Target, a nucleotide-binding universal stress UspA family protein from Helcobacillus: MSIVVGYIPTAEGDAALGAALAWAESSGSSVVIANLQRGSSPDPRHATADQLESARARGTEAGLSVAVRTVQVPEDVSTSTGLIRLVEEEGADALTIGVRRNREFAPHLLGSTVQHILLDAPCDVLVA

Starting antibody Fv: VH: QVQLQHSGGGLEQPGGSLRISCAASGFAFSTNIMSWVRQAPGKGLQWVSTIIAAIDETHYADSVRGRFTVSRDTSKNMVYLQMNSLRVEDTALYYCVKLVRGTYFWGQGTLVTVSS VL: DIQMTQSPATLSVSPGETVTLSCRASQSVDKYLAWYRHKAGQAPMILVSGGSNRVSGAPARFSGSGYGTEFTLTITSLQSEDFAVYYCLQYNLFLGTFGQGTKVEVK

Structure prediction before any mutation:
Amino acid sequence: MSIVVGYIPTAEGDAALGAALAWAESSGSSVVIANLQRGSSPDPRHATADQLESARARGTEAGLSVAVRTVQVPEDVSTSTGLIRLVEEEGADALTIGVRRNREFAPHLLGSTVQHILLDAPCDVLVA
Amino acid sequence: QVQLQHSGGGLEQPGGSLRISCAASGFAFSTNIMSWVRQAPGKGLQWVSTIIAAIDETHYADSVRGRFTVSRDTSKNMVYLQMNSLRVEDTALYYCVKLVRGTYFWGQGTLVTVSS
Amino acid sequence: DIQMTQSPATLSVSPGETVTLSCRASQSVDKYLAWYRHKAGQAPMILVSGGSNRVSGAPARFSGSGYGTEFTLTITSLQSEDFAVYYCLQYNLFLGTFGQGTKVEVK
């Protein structure tokens, strides 16, 4: 069994990782940290190698099997499509993602990425 | 095989309340999305409400917002629609609908009639 | 917020004919468009999801196409059970929107 986490080095991404690790611990599953990089240019918002190793270490220090997969997503392919493809390739049983909601102005509005993941995912999705 | 079993329909007066429910069975875990859809006599299909367990959110059509509440019992795979302040135009066949791996599954519907 | 407009409103045809039904969205719904056949007294039956993906169990004579705002359903060689009302549904939002329906009736 494997759980994929859509990871970015933010509070939301760390929450999604925490959820995946808790789920993996209770189910005996492995974790795949999905590092999606969209486009060809460096982006300072992308996780650094140190951030990815720190994320992986959280799971391995808890005794879990954790892998990191960096996936290049072409600029004309949405992030949600890229993540769903990885979930399919891994045959994952679950997916965790983190979201920031604009609770002040549009509390029920989700970005299209989260919405399309929920509509297309072939597995259970947990949104942290 | 996914099965959706309705209960709780019937006759009510304007201003009254009614709760309808839907039990899902036939698979190991549920989707994150369940909805209510209705069809009034002589009318087309109307999406009424959606509950999304993954993000703990509910959504409502404007015509029912503030009067209807959708909820779920995750341990029983149940979805409920609490209908308050009922109006004659709420008379319809109500379907529960469950999204499973990109496909919507529909129950047989339950009739709610609102009349004096 | 998204309006779904179906055309024609009514289609009178004979069994064995091939027909094309249209659905237009007021804004892009990406691929998230489904087609349903609805016979009176029955739950709607899904035929196509994701714009063009025939659902398992749907007859092979149904095919969908389109993306964004313009979608079609083609029914080849109409059968007696195909005289019904057809709805398109956008589900690019969690609160879906049905078109008003196209009634396909026997000539």

The site combined a helix (Q115 to D120), a loop (A121 to C123) and a strand (D124 to V127), with L110 nearby. The heavy chain covered the strand and loop, and both chains met the helix. Binder residues carry H: or L: for the heavy or light chain, numbered sequentially along each; target residues have no prefix. All structures and effects on binding were computed, not measured, with outcomes reflecting how the predicted interface scored.

The first candidate was H:S30G/H:R101S/L:D30G. H:S30 had grazed D124, H:R101 had rested against P122, and L:D30 had no stable partner. The modelled interface improved, and this became the reference, the design on which further edits were made. The H:G30 backbone now hydrogen-bonded to D124, H:S101 skimmed L119 to P122, and H:G102 gained a backbone bond with L119. Smaller side chains may have let the main chains approach.

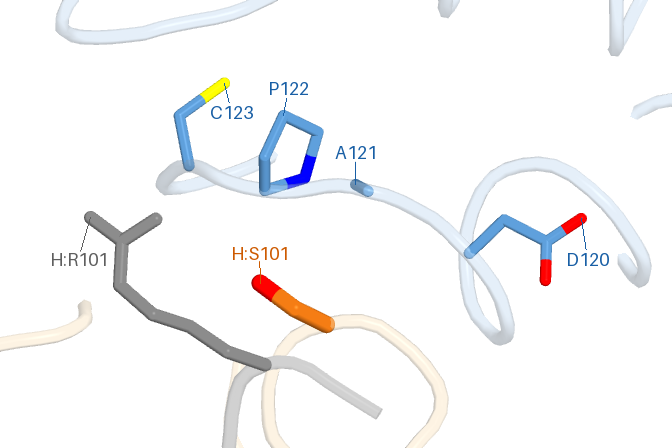
H:R101S beside D120 to C123, with the old side chain gray, the new one orange and target residues blue. These views use one predicted model apiece and draw its polar contacts as dashes; the text goes by what most predictions agree on, which may be fewer bonds.

L:N92L/L:L93S edited CDR-L3, where L:N92 had hydrogen-bonded to H116 and, through its backbone, to Q115, which L:L93 brushed. Superior by the score, this candidate became the reference. L:L92 kept only the Q115 bond and L:S93 had no steady contact, while H:F29 picked up D93. The local contacts did not explain the gain.

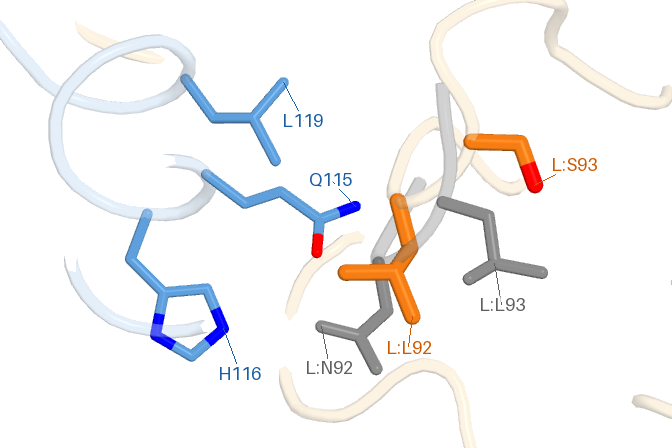
L:N92L/L:L93S near Q115, H116 and L119.

Next came H:F29N/H:I33Y/H:A54W/L:Y32Q. H:F29 had lain against D93 and D124, H:I33 against L118, and H:A54 loosely by L118, V125 and V127. L:Y32 had spanned H116, L119 and D120, hydrogen-bonding to the last. The edits were expected to reduce affinity greatly and were dropped. No reliable pose emerged; lost aromatic packing and crowding near L118 were both plausible causes.

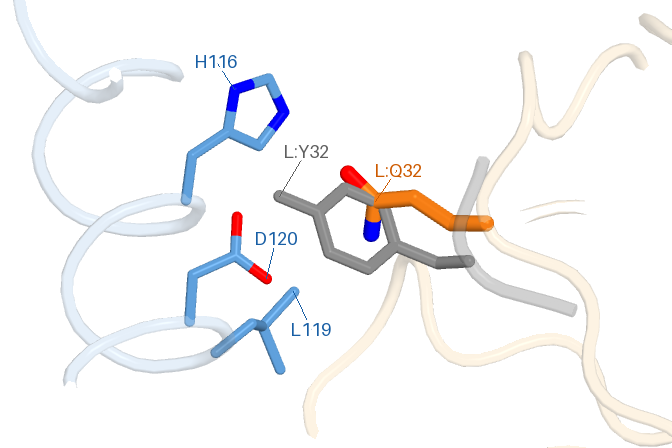
L:Y32Q laid onto the earlier pose, with H116, L119 and D120.

In H:L99Q/L:Y91N/L:L92F, the first two positions had met L119, firmly and faintly respectively, and the third had made the backbone bond to Q115. The modelled interface deteriorated sharply, so the reference stood. The binder could not be placed with confidence, perhaps because polar amides suited the hydrophobic L119 poorly.

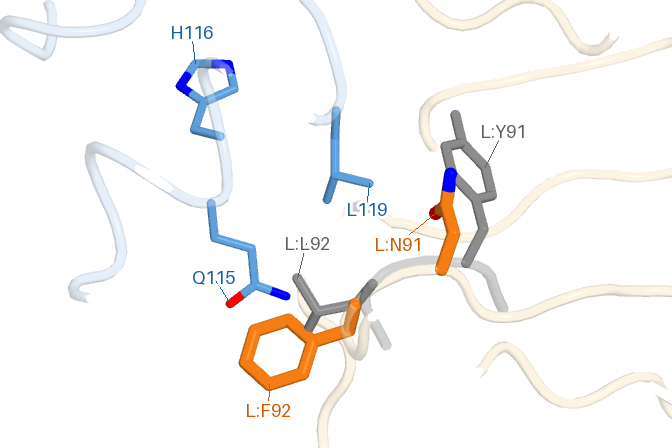
L:Y91N/L:L92F with Q115, H116 and L119.

H:T31L/H:E57T/L:L92Y/L:G96S followed. H:T31 had lightly touched A121, C123 and D124, H:E57 had grazed H108, L:L92 had bonded to Q115, and L:G96 had no partner. This candidate was inferior by the score and was set aside. The pose shifted: H:T57 met H108, H:A28 reached W23 and D124, and the Q115 bond survived, but H:F29 left D93 and H:I55 left L118 and V127. The lost hydrophobic packing probably outweighed the gains.

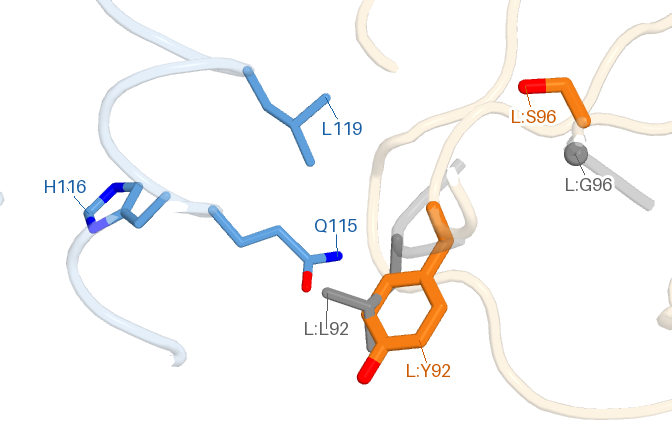
L:L92Y/L:G96S with Q115, H116 and L119.

H:I52V/H:E57T/L:G30E/L:Y91F changed lightly engaged positions: H:I52 had brushed L118, H:E57 H108, and L:Y91 L119, while L:G30 made no lasting contact. The set was expected to enhance affinity and became the reference. L:E30 hydrogen-bonded to H116, H:V52 and L:F91 remained marginal, and H:T57 had no steady partner. Pairing a carboxylate with the histidine was a likely benefit, though no candidate isolated it.

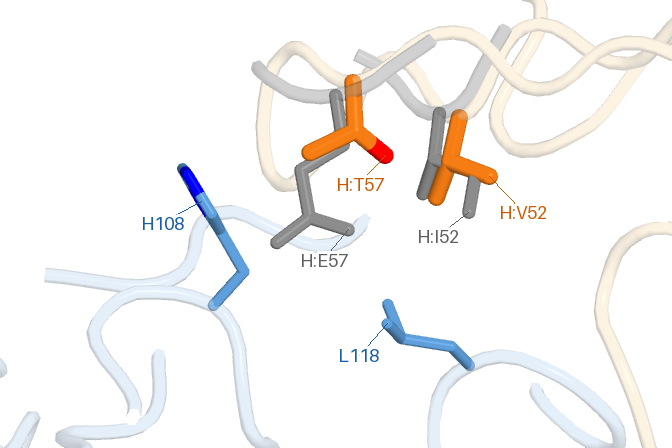
H:I52V/H:E57T with H108 and L118.

Before H:S101D/L:E30Y/L:F91Y, H:S101 had shared a backbone hydrogen bond with A121, L:E30 had bonded to H116, and L:F91 had skimmed L119. The candidate was far inferior by the score and was discarded. It gave no trustworthy pose. The new aspartate may have been repelled by D120, and the carboxylate facing H116 was gone.

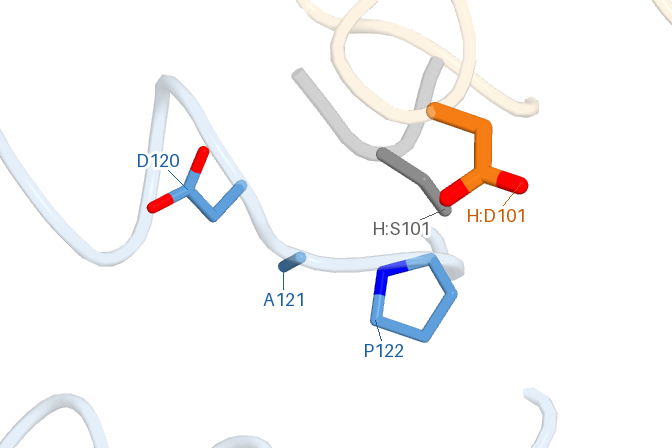
H:S101D beside D120, A121 and P122.

H:I55L/L:E30S/L:K31H replaced an isoleucine lying on L110 and V127, the glutamate bonded to H116, and a lysine salt-bridged to D120. The modelled interface deteriorated, leaving the reference in place. H:L55 kept its packing and added L118, but L:S30 lost H116 and L:H31 hardly reached D120. H:N32 and H:A54 also let go of V125. Serine was probably too short, and histidine too weakly charged, to hold the helix.

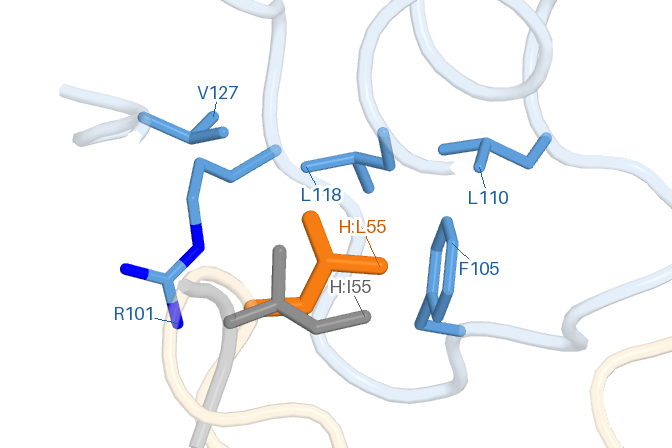
H:I55L among target residues R101, F105, L110, L118 and V127.

Another candidate carried H:T31Q/H:I55T/H:L99P/L:Y32K. H:T31 had grazed D124, H:I55 had covered L110 and V127, H:L99 had pressed on L119, and L:Y32 had engaged H116, L119 and D120. A large reduction in affinity was expected, and nothing was kept. Without a dependable pose the cause was uncertain, but three packing side chains were gone and proline may have distorted CDR-H3.

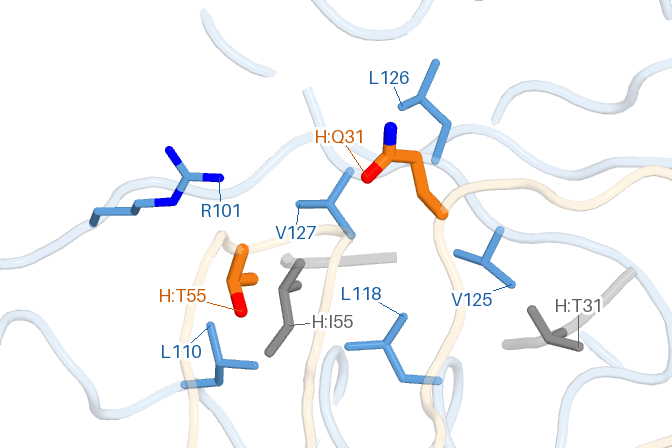
H:T31Q/H:I55T with target residues including L110, L118, V125 and V127.

H:G102T/L:F91T/L:L92I altered the glycine backbone-bonded to L119, the ring brushing L119, and the leucine backbone-bonded to Q115. It was about level by the score, and the reference was retained. All three contacts persisted. H:T102 added packing against D120 and H:S101 against P122, while H:N32 lost its bonds to the C123 and V125 backbone, so gains and losses may have cancelled.

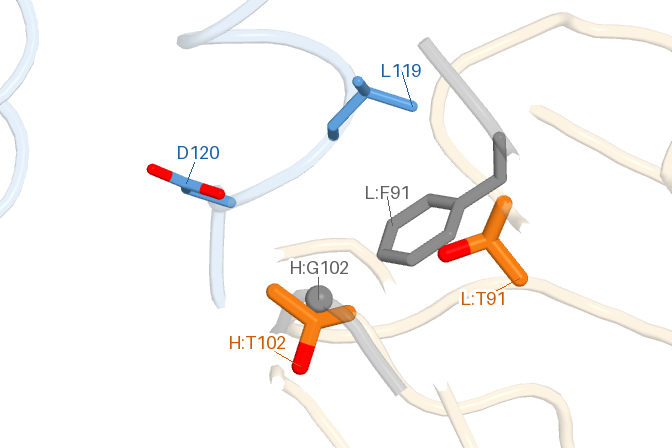
H:G102T/L:F91T beside L119 and D120.

In H:F29Y/H:S101I/L:F91Y, the old residues had respectively rested on D124, bonded to the A121 backbone and grazed L119. The edits were expected to reduce affinity and were not adopted. L:Y91 still grazed L119, but H:Y29 lost steady contact, H:I101 only brushed A121, and H:N32 released C123 to V125. Added bulk may have eased the heavy chain off the loop and strand.

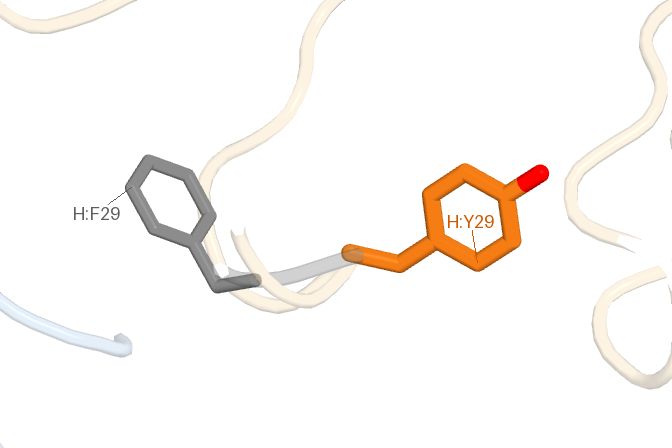
H:F29Y with the old binder laid onto the new pose and no target residue near enough to draw.

H:F29M/L:Y32F edited the ring on D124 and the tyrosine spanning H116, L119 and D120. The modelled interface deteriorated, and the reference held. H:M29 still met D124, and L:F32 kept H116 and L119 but lost D120. The missing hydroxyl was a likely cause, although H:N32 and H:A54 also lost packing on the strand.

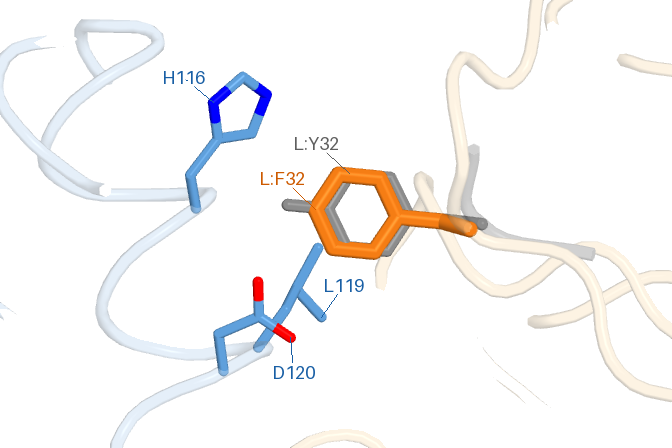
L:Y32F beside H116, L119 and D120.

H:T31Y/H:G102I/L:E30D/L:Y32T involved, in order, a faint D124 contact, the L119 backbone bond, the H116 hydrogen bond and the tyrosine's hold on the helix. Far inferior by the score, it was abandoned. Its placement was unresolved, but threonine seemed too small to replace the ring, and isoleucine may have crowded L119 and D120.

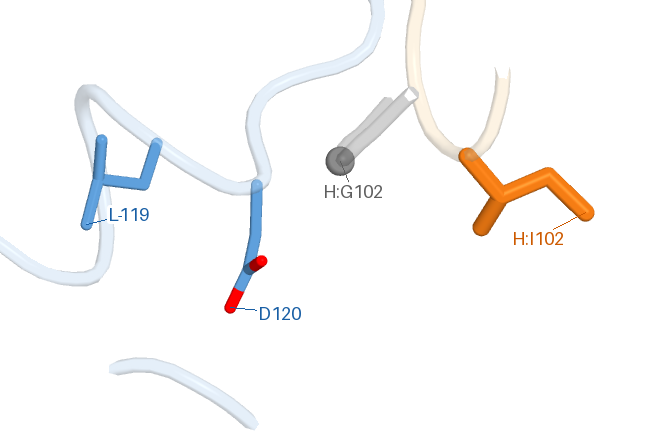
H:G102I laid onto the earlier pose, with L119 and D120.

Before H:A28T/H:T31I/H:G102S, H:A28 had no partner, H:T31 had skimmed D124, and H:G102 had bonded to the L119 backbone. Expected affinity was essentially unchanged, and the reference stayed. H:T28 and H:I31 only brushed D93 and D124, respectively. H:S102 kept the backbone bond and added hydrogen bonds to L119 and D120, possibly offset by H:N32 losing C123 to V125.

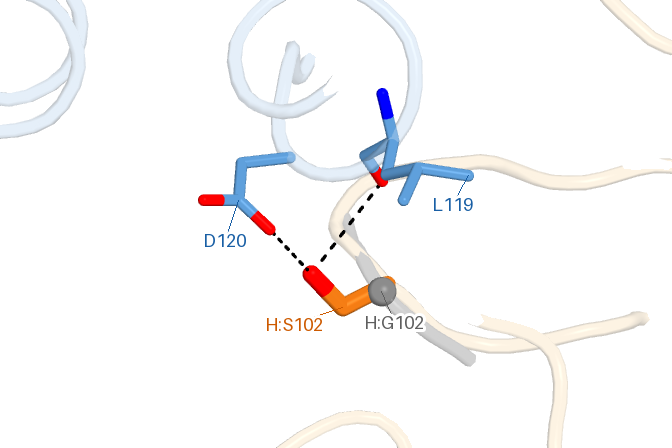
H:G102S beside L119 and D120.

L:E30Q/L:K31N/L:S93M replaced the charged partners of H116 and D120 and a serine grazing Q115. The modelled interface deteriorated severely, and the edits were rejected. L:M93 still grazed Q115, but neither amide held a steady contact, suggesting that the charged pair helped anchor CDR-L1.

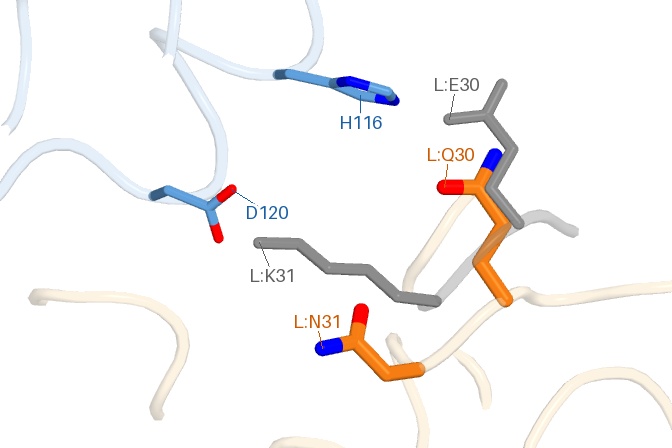
L:E30Q/L:K31N near H116 and D120.

The best design overall came from the sixth candidate: VH: QVQLQHSGGGLEQPGGSLRISCAASGFAFGTNIMSWVRQAPGKGLQWVSTIVAAIDTTHYADSVRGRFTVSRDTSKNMVYLQMNSLRVEDTALYYCVKLVSGTYFWGQGTLVTVSS VL: DIQMTQSPATLSVSPGETVTLSCRASQSVEKYLAWYRHKAGQAPMILVSGGSNRVSGAPARFSGSGYGTEFTLTITSLQSEDFAVYYCLQFLSFLGTFGQGTKVEVK

It differed from the start by H:S30G/H:I52V/H:E57T/H:R101S and L:D30E/L:Y91F/L:N92L/L:L93S. It was far superior to the start by the score, and its predicted interface was moderately confident.

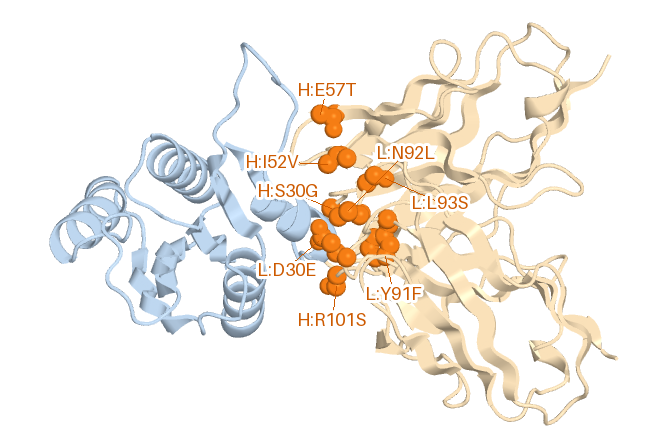
The final complex, with the target pale blue, the binder pale orange and side chains differing from the start as orange spheres.

Because edits came in groups, preferences at single positions remained inferences. On the helix, the predictions favored a glutamate at L:30 for H116, a lysine at L:31 for D120, and a tyrosine at L:32 supplying both ring and hydroxyl. The target's L110, L118, L119, V125 and V127 were best served by hydrophobic partners: H:I33, H:A54, H:I55, H:L99 and L:F94. From L119 to V125, the predictions favored small residues making backbone bonds (H:G30, H:S101 and H:G102, with serine or threonine tolerated at the last), supported by the H:F29 ring and H:N32 amide. L:92 bonded to Q115 through its backbone with several different side chains. The predictions disfavored candidates that removed the CDR-L1 charges, replaced L:Y32, made the main hydrophobic contacts polar, or put bulk or negative charge at H:101.